The target is polysialic acid O-acetyltransferase from Neisseria meningitidis.

Target sequence: MGTHMYSEQGINNTINISTTSLTNATQLTVIGNNNSVYIGNNCKIVSSNIRLKGNNITLFIADDVENMGLVCSLHSDCSLQIQAKTTMGNGEITIAEKGKISIGKDCMLAHGYEIRNTDMHPIYSLENGERINHGKDVIIGNHVWLGRNVTILKGVCIPNNVVVGSHTVLYKSFKEPNCVIAGSPAKIVKENIVWGRKMYHSTMYDDPTLNEFYK

Starting minibinder sequence: GITNEDFDRFMNDPEFQRRFEELMEELKRRYREEYGDDDDLFFDMPEYPDYVRILFKFIDLLADGMSYEEAKEEILRQ

Predicted starting complex, target first:
Amino acid sequence: MGTHMYSEQGINNTINISTTSLTNATQLTVIGNNNSVYIGNNCKIVSSNIRLKGNNITLFIADDVENMGLVCSLHSDCSLQIQAKTTMGNGEITIAEKGKISIGKDCMLAHGYEIRNTDMHPIYSLENGERINHGKDVIIGNHVWLGRNVTILKGVCIPNNVVVGSHTVLYKSFKEPNCVIAGSPAKIVKENIVWGRKMYHSTMYDDPTLNEFYK
Amino acid sequence: GITNEDFDRFMNDPEFQRRFEELMEELKRRYREEYGDDDDLFFDMPEYPDYVRILFKFIDLLADGMSYEEAKEEILRQ
Repeated sequence: MGTHMYSEQGINNTINISTTSLTNATQLTVIGNNNSVYIGNNCKIVSSNIRLKGNNITLFIADDVENMGLVCSLHSDCSLQIQAKTTMGNGEITIAEKGKISIGKDCMLAHGYEIRNTDMHPIYSLENGERINHGKDVIIGNHVWLGRNVTILKGVCIPNNVVVGSHTVLYKSFKEPNCVIAGSPAKIVKENIVWGRKMYHSTMYDDPTLNEFYK
Repeated sequence: GITNEDFDRFMNDPEFQRRFEELMEELKRRYREEYGDDDDLFFDMPEYPDYVRILFKFIDLLADGMSYEEAKEEILRQ
């Protein structure tokens, strides 16, 4: 009944939220035209503040996504995709400059993430007057664990099965999967790893959710 | 599954808040006992990274009629 606050202004906006999903205390604001919001089955998108302001914006959240405390701002011609089974603490996602951010399946984002495809303000070359810091898409692969207070800047791609250590700022892409990235500046600090959600297993072979990583 | 009413009921209950905090501290304590201070790892996290999933699971178990102790033990077993 009062499980979320929805505000819409404009035409041709589509809001499809599965009736199997919880949106308690989430504020969803859609201002503009031709915007699309899809939230799949069995999601928990609670206590969040999601704003689509502009035109031709797409928000897609697949099945079984669990989040509390997302602050999300999407502008014209931008899209955000969050794939199935990803869990997210409180954090901030900002997408502008007609960009895209995608987050893969079964990611674990701890508190305090900041993910953005834009620097928000221009930097111009004194040589030719051209802007040199245009927005760039962010792509986070599958089974990525972001530690507490991780920052993901424009243009960053993170491959599958990567752990990003707490308080790491990623400003460049990494191509190697199955690794731990940490430090200032960020660098690969462990290779050939897999992470799991189960705390009490001493071997990956006791966690069936990790079967794909050793077959 | 969890209803909106279940979520609101538990999130506004001081006993639930206290019990959930105790559960999260126990999970954090067990993690540190098991793995200690590993200087090669940066996982000294004041909050358990998967707390959102644990929160919703705890509410789901309680809404199904488990006692706080039963729900706690079920989560610790997993």

All structures and binding outcomes here are computed predictions, not laboratory measurements.

## Step 1: Glu47 and Arg53

The binder takes two replacements, Glu47 to Asp and Arg53 to His. Loop residue Glu47 rests on target His111, while Arg53 in helix 3 sits near the similarly charged target Arg197. The model expects binding to hold, so the starting design remains the incumbent, the best so far.

Asp47 hydrogen-bonds to target His111 and forms a salt bridge with target Arg148, and His53 hydrogen-bonds to target Glu66. The cost of stripping water from these polar groups may offset their better pairing.

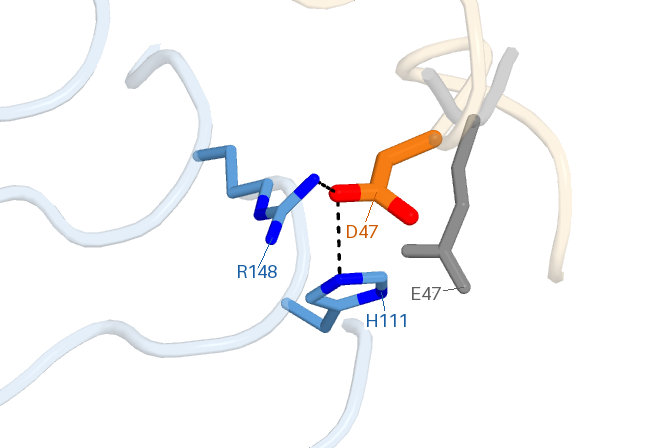
Glu47 to Asp beside target His111 and Arg148, with the old side chain gray, the new one orange and target residues blue. Throughout, dashed lines are the polar contacts of just the one model drawn; a bond that most other predictions lack is treated as absent in the text.

## Step 2: Arg53 and Phe56

Arg53 to Ser comes with Phe56 to Gln. Besides the charge near target Arg197, this removes a helix 3 ring lying against target Lys44, Val46 and Glu66. This form is predicted to grip the target less tightly.

Its placement is too uncertain to assign contacts. Lost aromatic packing is a plausible cause, but neither replacement is tested alone.

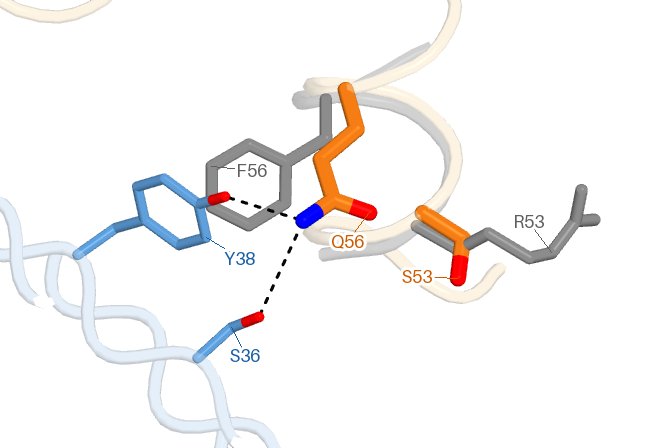
Arg53 to Ser and Phe56 to Gln near target Ser36 and Tyr38, with the old binder overlaid on the new pose.

## Step 3: Thr3

Thr3 to Trp enlarges a residue in the binder's opening loop that only grazes target Leu22. The variant is expected to equal the incumbent in binding.

Trp3 lies along target Met1 through His4, hydrogen-bonding to target Thr3 and His4. Chain ends are often mobile, which may make this one a poor anchor.

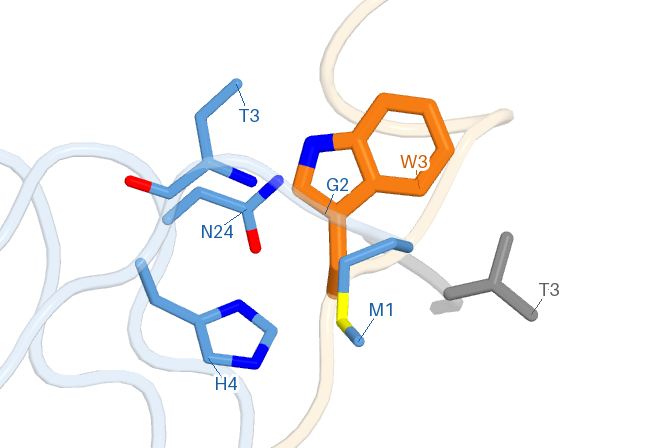
Binder Thr3 to Trp near target Met1 through His4 and Asn24, with the old binder overlaid on the new pose.

## Step 4: Arg30 and Tyr35

Helix 2 receives Arg30 to Val and Tyr35 to Thr. Arg30 touches target Tyr200, while Tyr35 leans on target Met199 and hydrogen-bonds to its backbone. The prediction places the pair level with the incumbent.

Val30 meets both target residues, whereas Thr35 makes no lasting contact. The gain and loss may cancel.

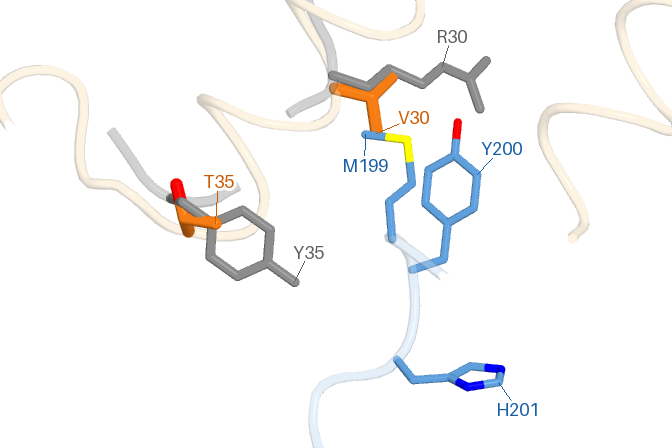
Arg30 to Val and Tyr35 to Thr beside target Met199, Tyr200 and His201.

## Step 5: Glu47 and Leu76

Glu47 to Gln neutralizes the residue on target His111, and Leu76 to Trp enlarges a helix 4 residue that brushes target Tyr200. The model expects binding to stay about the same.

No reliable pose emerges, so contacts cannot explain the tie.

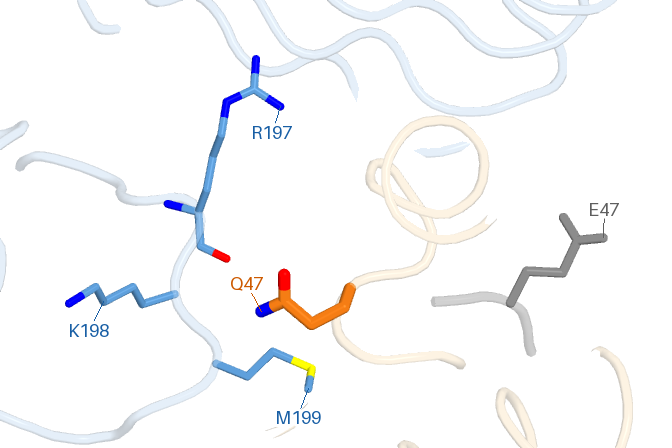
Glu47 to Gln near target Arg197, Lys198 and Met199, with the old binder overlaid on the new pose.

## Step 6: Pro46

Pro46 to Tyr changes a loop residue lying against target Arg148. The Tyr46 form is predicted to grip more tightly and becomes the incumbent.

Tyr46 has no consistent target partner here, so direct contacts do not explain the gain. Removing proline's backbone constraint may let the loop settle more favorably.

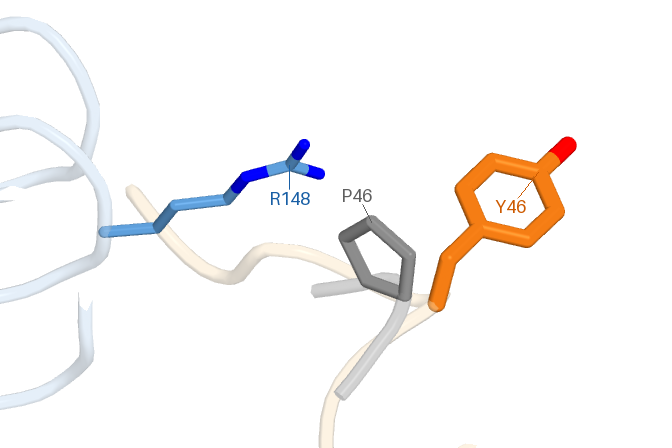
Pro46 to Tyr beside target Arg148.

## Step 7: Ile2

Ile2 to Ser puts a small polar group where the opening loop rests on target Leu22. Given this replacement, binding is expected to match the incumbent's.

Ser2 only skims target Leu22 and Lys44, while binder Glu34 picks up target Met199 and His201, perhaps compensating.

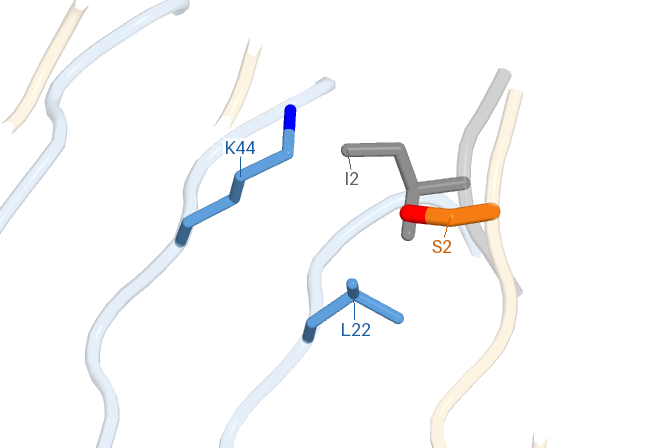
Ile2 to Ser beside target Leu22 and Lys44.

## Step 8: Phe7

Phe7 to His alters a helix 1 ring covering target Asn24 and Val46. Computed binding comes out level with the incumbent.

His7 keeps both contacts and adds a hydrogen bond to target Asn24. That bond may merely repay the loss of hydrophobic surface.

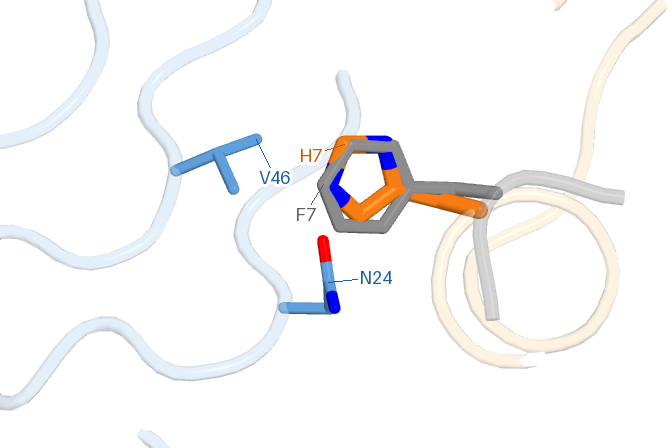
Phe7 to His beside target Asn24 and Val46.

## Step 9: Leu27

Leu27 to Ile reshapes a helix 2 side chain that now hardly reaches target Met199. The model expects binding to hold steady.

Ile27 settles against that methionine, but binder Tyr31 loses contact with it, suggesting an even trade.

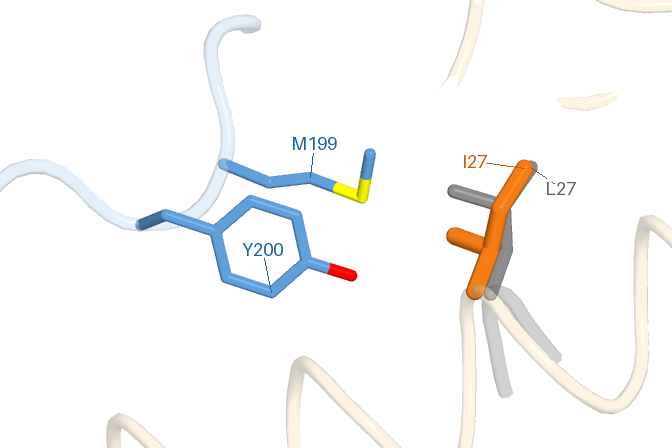
Leu27 to Ile beside target Met199 and Tyr200.

## Step 10: Phe42 and Tyr48

Phe42 to Leu and Tyr48 to Pro remove two loop rings, which touch target Trp145 and Met199 respectively. This form is predicted to grip about as tightly as the incumbent.

Leu42 meets target Ala182 and Val189, and Pro48 meets target Arg148, while binder Pro49 leaves target Met108 and Trp145. The loop seems to exchange contacts without net benefit.

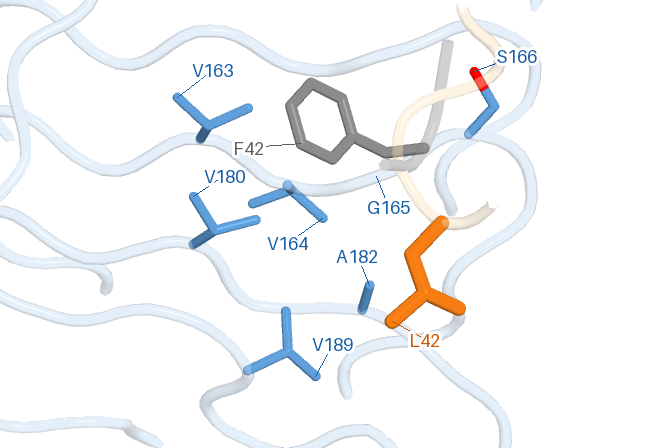
Phe42 to Leu among target Val163 through Ser166, Val180, Ala182 and Val189.

## Step 11: Tyr48

Tyr48 to Phe takes the hydroxyl off the ring resting on target Met199. The variant is expected to equal the incumbent.

Phe48 keeps that contact, so the hydroxyl probably contributes little.

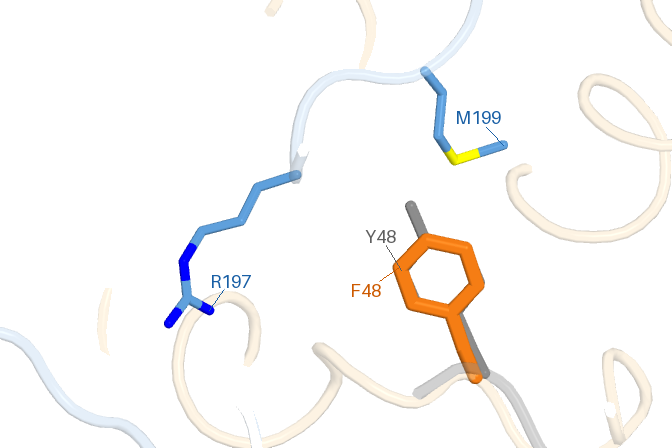
Tyr48 to Phe beside target Arg197 and Met199.

## Step 12: Phe43

Phe43 to Leu changes a loop residue currently in faint contact with target Ser166. The calculation places it alongside the incumbent.

Leu43 lies against target Trp145. An aliphatic side chain apparently serves about as well as a ring here.

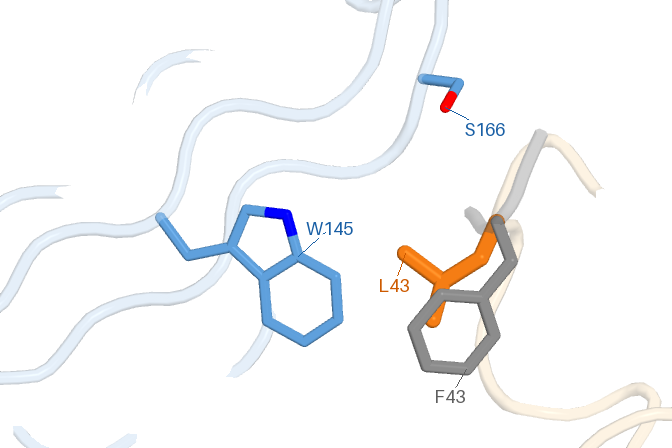
Phe43 to Leu beside target Trp145 and Ser166.

## Step 13: Ile2 and Phe42

Ile2 to Met and Phe42 to Leu change residues touching target Leu22 and Trp145 respectively. The model expects little change in binding.

Both contacts survive, with Met2 also reaching target Lys44 and Leu42 reaching target Val163. These hydrophobic exchanges may bury much the same surface overall.

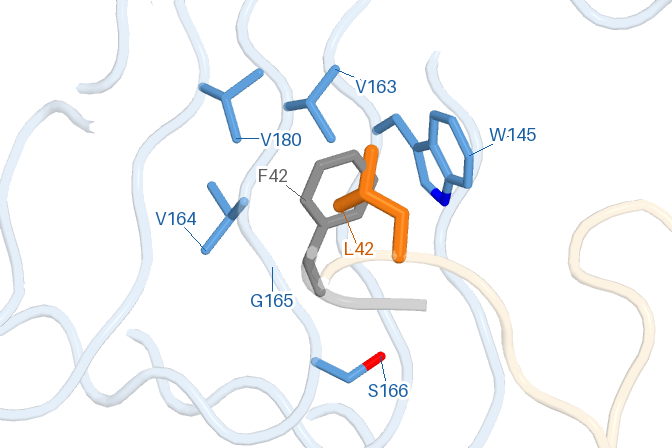
Phe42 to Leu among target Trp145, Val163 through Ser166 and Val180.

## Step 14: Asn4 and Phe7

Helix 1 receives Asn4 to Ser and Phe7 to Tyr. Asn4 touches target Asn24 and hydrogen-bonds to it through the binder backbone, while Phe7 covers target Asn24 and Val46. This form is predicted to grip far more tightly, and both replacements enter the incumbent.

Ser4 keeps the backbone bond and adds a side-chain hydrogen bond to target Asn24. Tyr7 retains the ring's contacts, and binder Tyr51 gains a hydrogen bond to the backbone of target Asn90. The compact serine may seat the helix better, though this step cannot separate the two replacements.

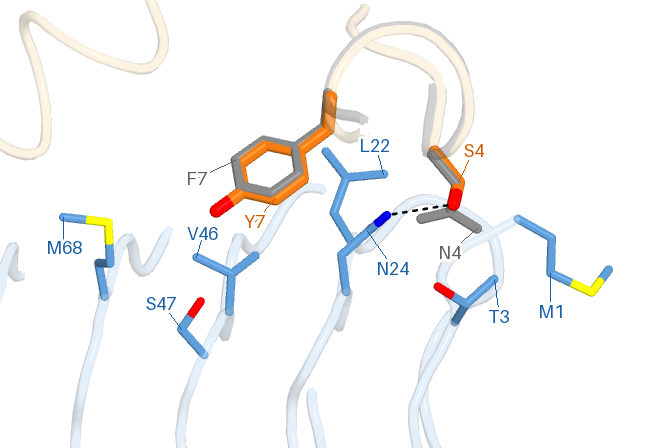
Asn4 to Ser and Phe7 to Tyr among target residues including Leu22, Asn24, Val46 and Met68.

## Step 15: Phe42

Phe42 to Val shrinks a residue that now contacts target Val180 and Ala182 and shares a backbone-to-backbone hydrogen bond with target Ser166. The variant is expected to surpass the incumbent slightly, and it takes over.

Val42 keeps the bond and the contact with target Ala182. Valine favors extended backbones and may steady this pairing. Smaller size alone is a less likely reason, since leucine only ties in the earlier double replacements.

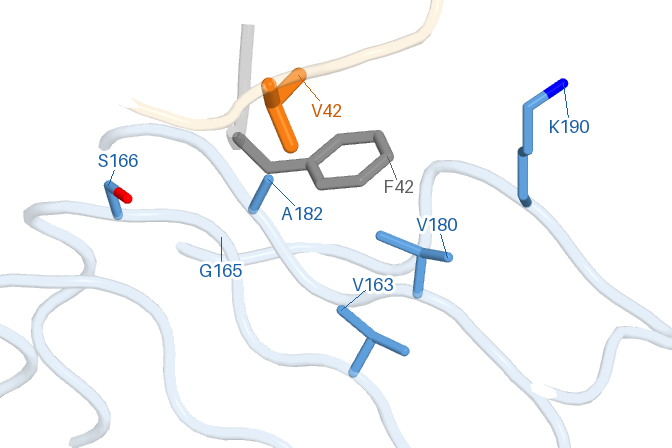
Phe42 to Val among target Val163, Gly165, Ser166, Val180, Ala182 and Lys190.

## Step 16: Ile2

Ile2 to Leu moves the branch point of the side chain on target Leu22. The prediction places it below the incumbent.

Leu2 keeps that contact, while binder Glu47 takes over from Tyr46 against target Arg148. The contacts offer no clear explanation, especially as serine and methionine are tolerated here in an earlier incumbent.

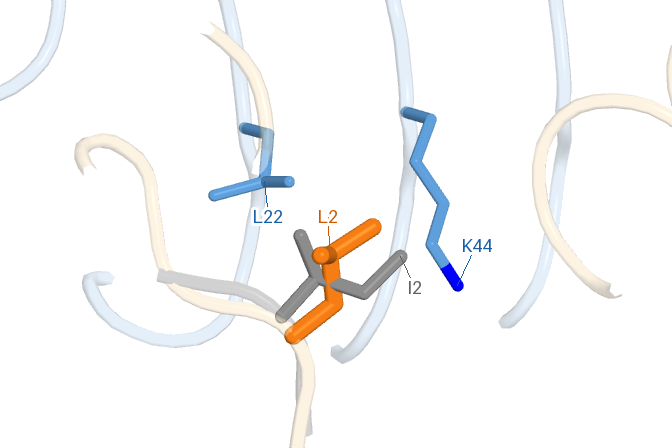
Ile2 to Leu beside target Leu22 and Lys44.

## Step 17: Ser4

Ser4 to Asn restores the original residue where serine makes two hydrogen bonds to target Asn24. The model expects binding to fall sharply.

Asn4 makes neither bond and only brushes target Leu22 and Asn24. Farther away, binder Asp44 loses its links to target Arg148 and His167. Because Tyr7 stays, this isolates the importance of Ser4, whose bonds may help position the whole binder.

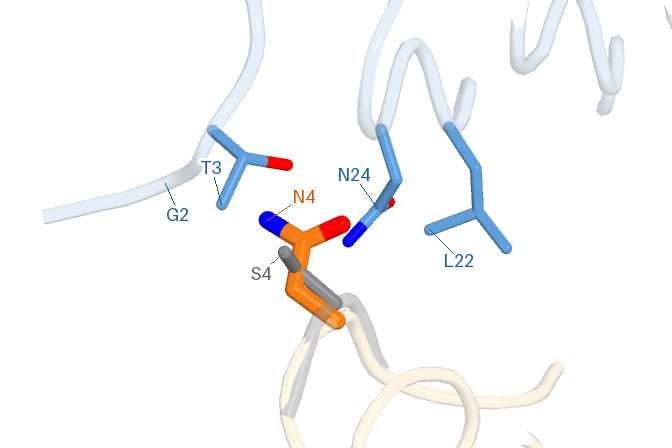
Ser4 to Asn beside target Gly2, Thr3, Leu22 and Asn24.

## What the predictions favor

The best design, from step 15, carries Asn4 to Ser, Phe7 to Tyr, Phe42 to Val and Pro46 to Tyr. It is predicted to bind far better than the start, with moderate confidence in its interface.

Final sequence: GITSEDYDRFMNDPEFQRRFEELMEELKRRYREEYGDDDDLVFDMYEYPDYVRILFKFIDLLADGMSYEEAKEEILRQ

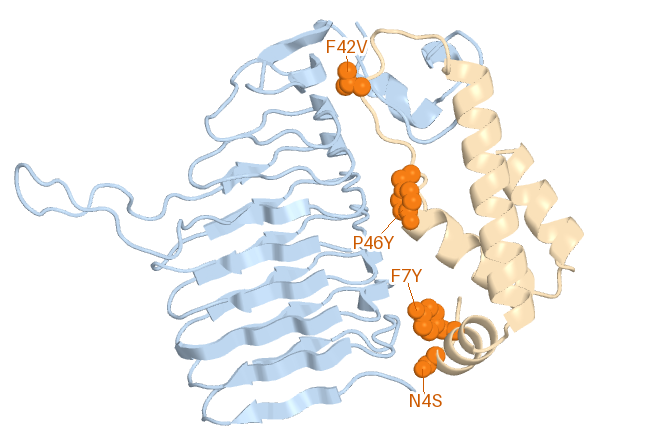
The final complex, with the target pale blue, the binder pale orange and side chains that differ from the start as orange spheres.

The predictions most clearly favor serine at binder position 4, doubly hydrogen-bonded to target Asn24. A ring at position 7 covers target Asn24 and Val46, although tyrosine's own benefit is untested.

In the central loop, they favor tyrosine over proline at 46 and, slightly, valine at 42, whose backbone pairs with target Ser166. In the best design, binder Phe43 and Pro49 supply hydrophobic packing on target Trp145, and Tyr31 and Tyr48 do so on target Met199. Binder Asp40, Asp44 and Asp50 pair with target Lys190, Arg148 and Arg197, though no step tests these acids.

The predictions argue against asparagine at 4, leucine at 2, and combining serine at 53 with glutamine at 56, which removes the ring on target Lys44, Val46 and Glu66. They give no clear reward for extra contacts with the target's N-terminus or for reshuffled packing around its Met199.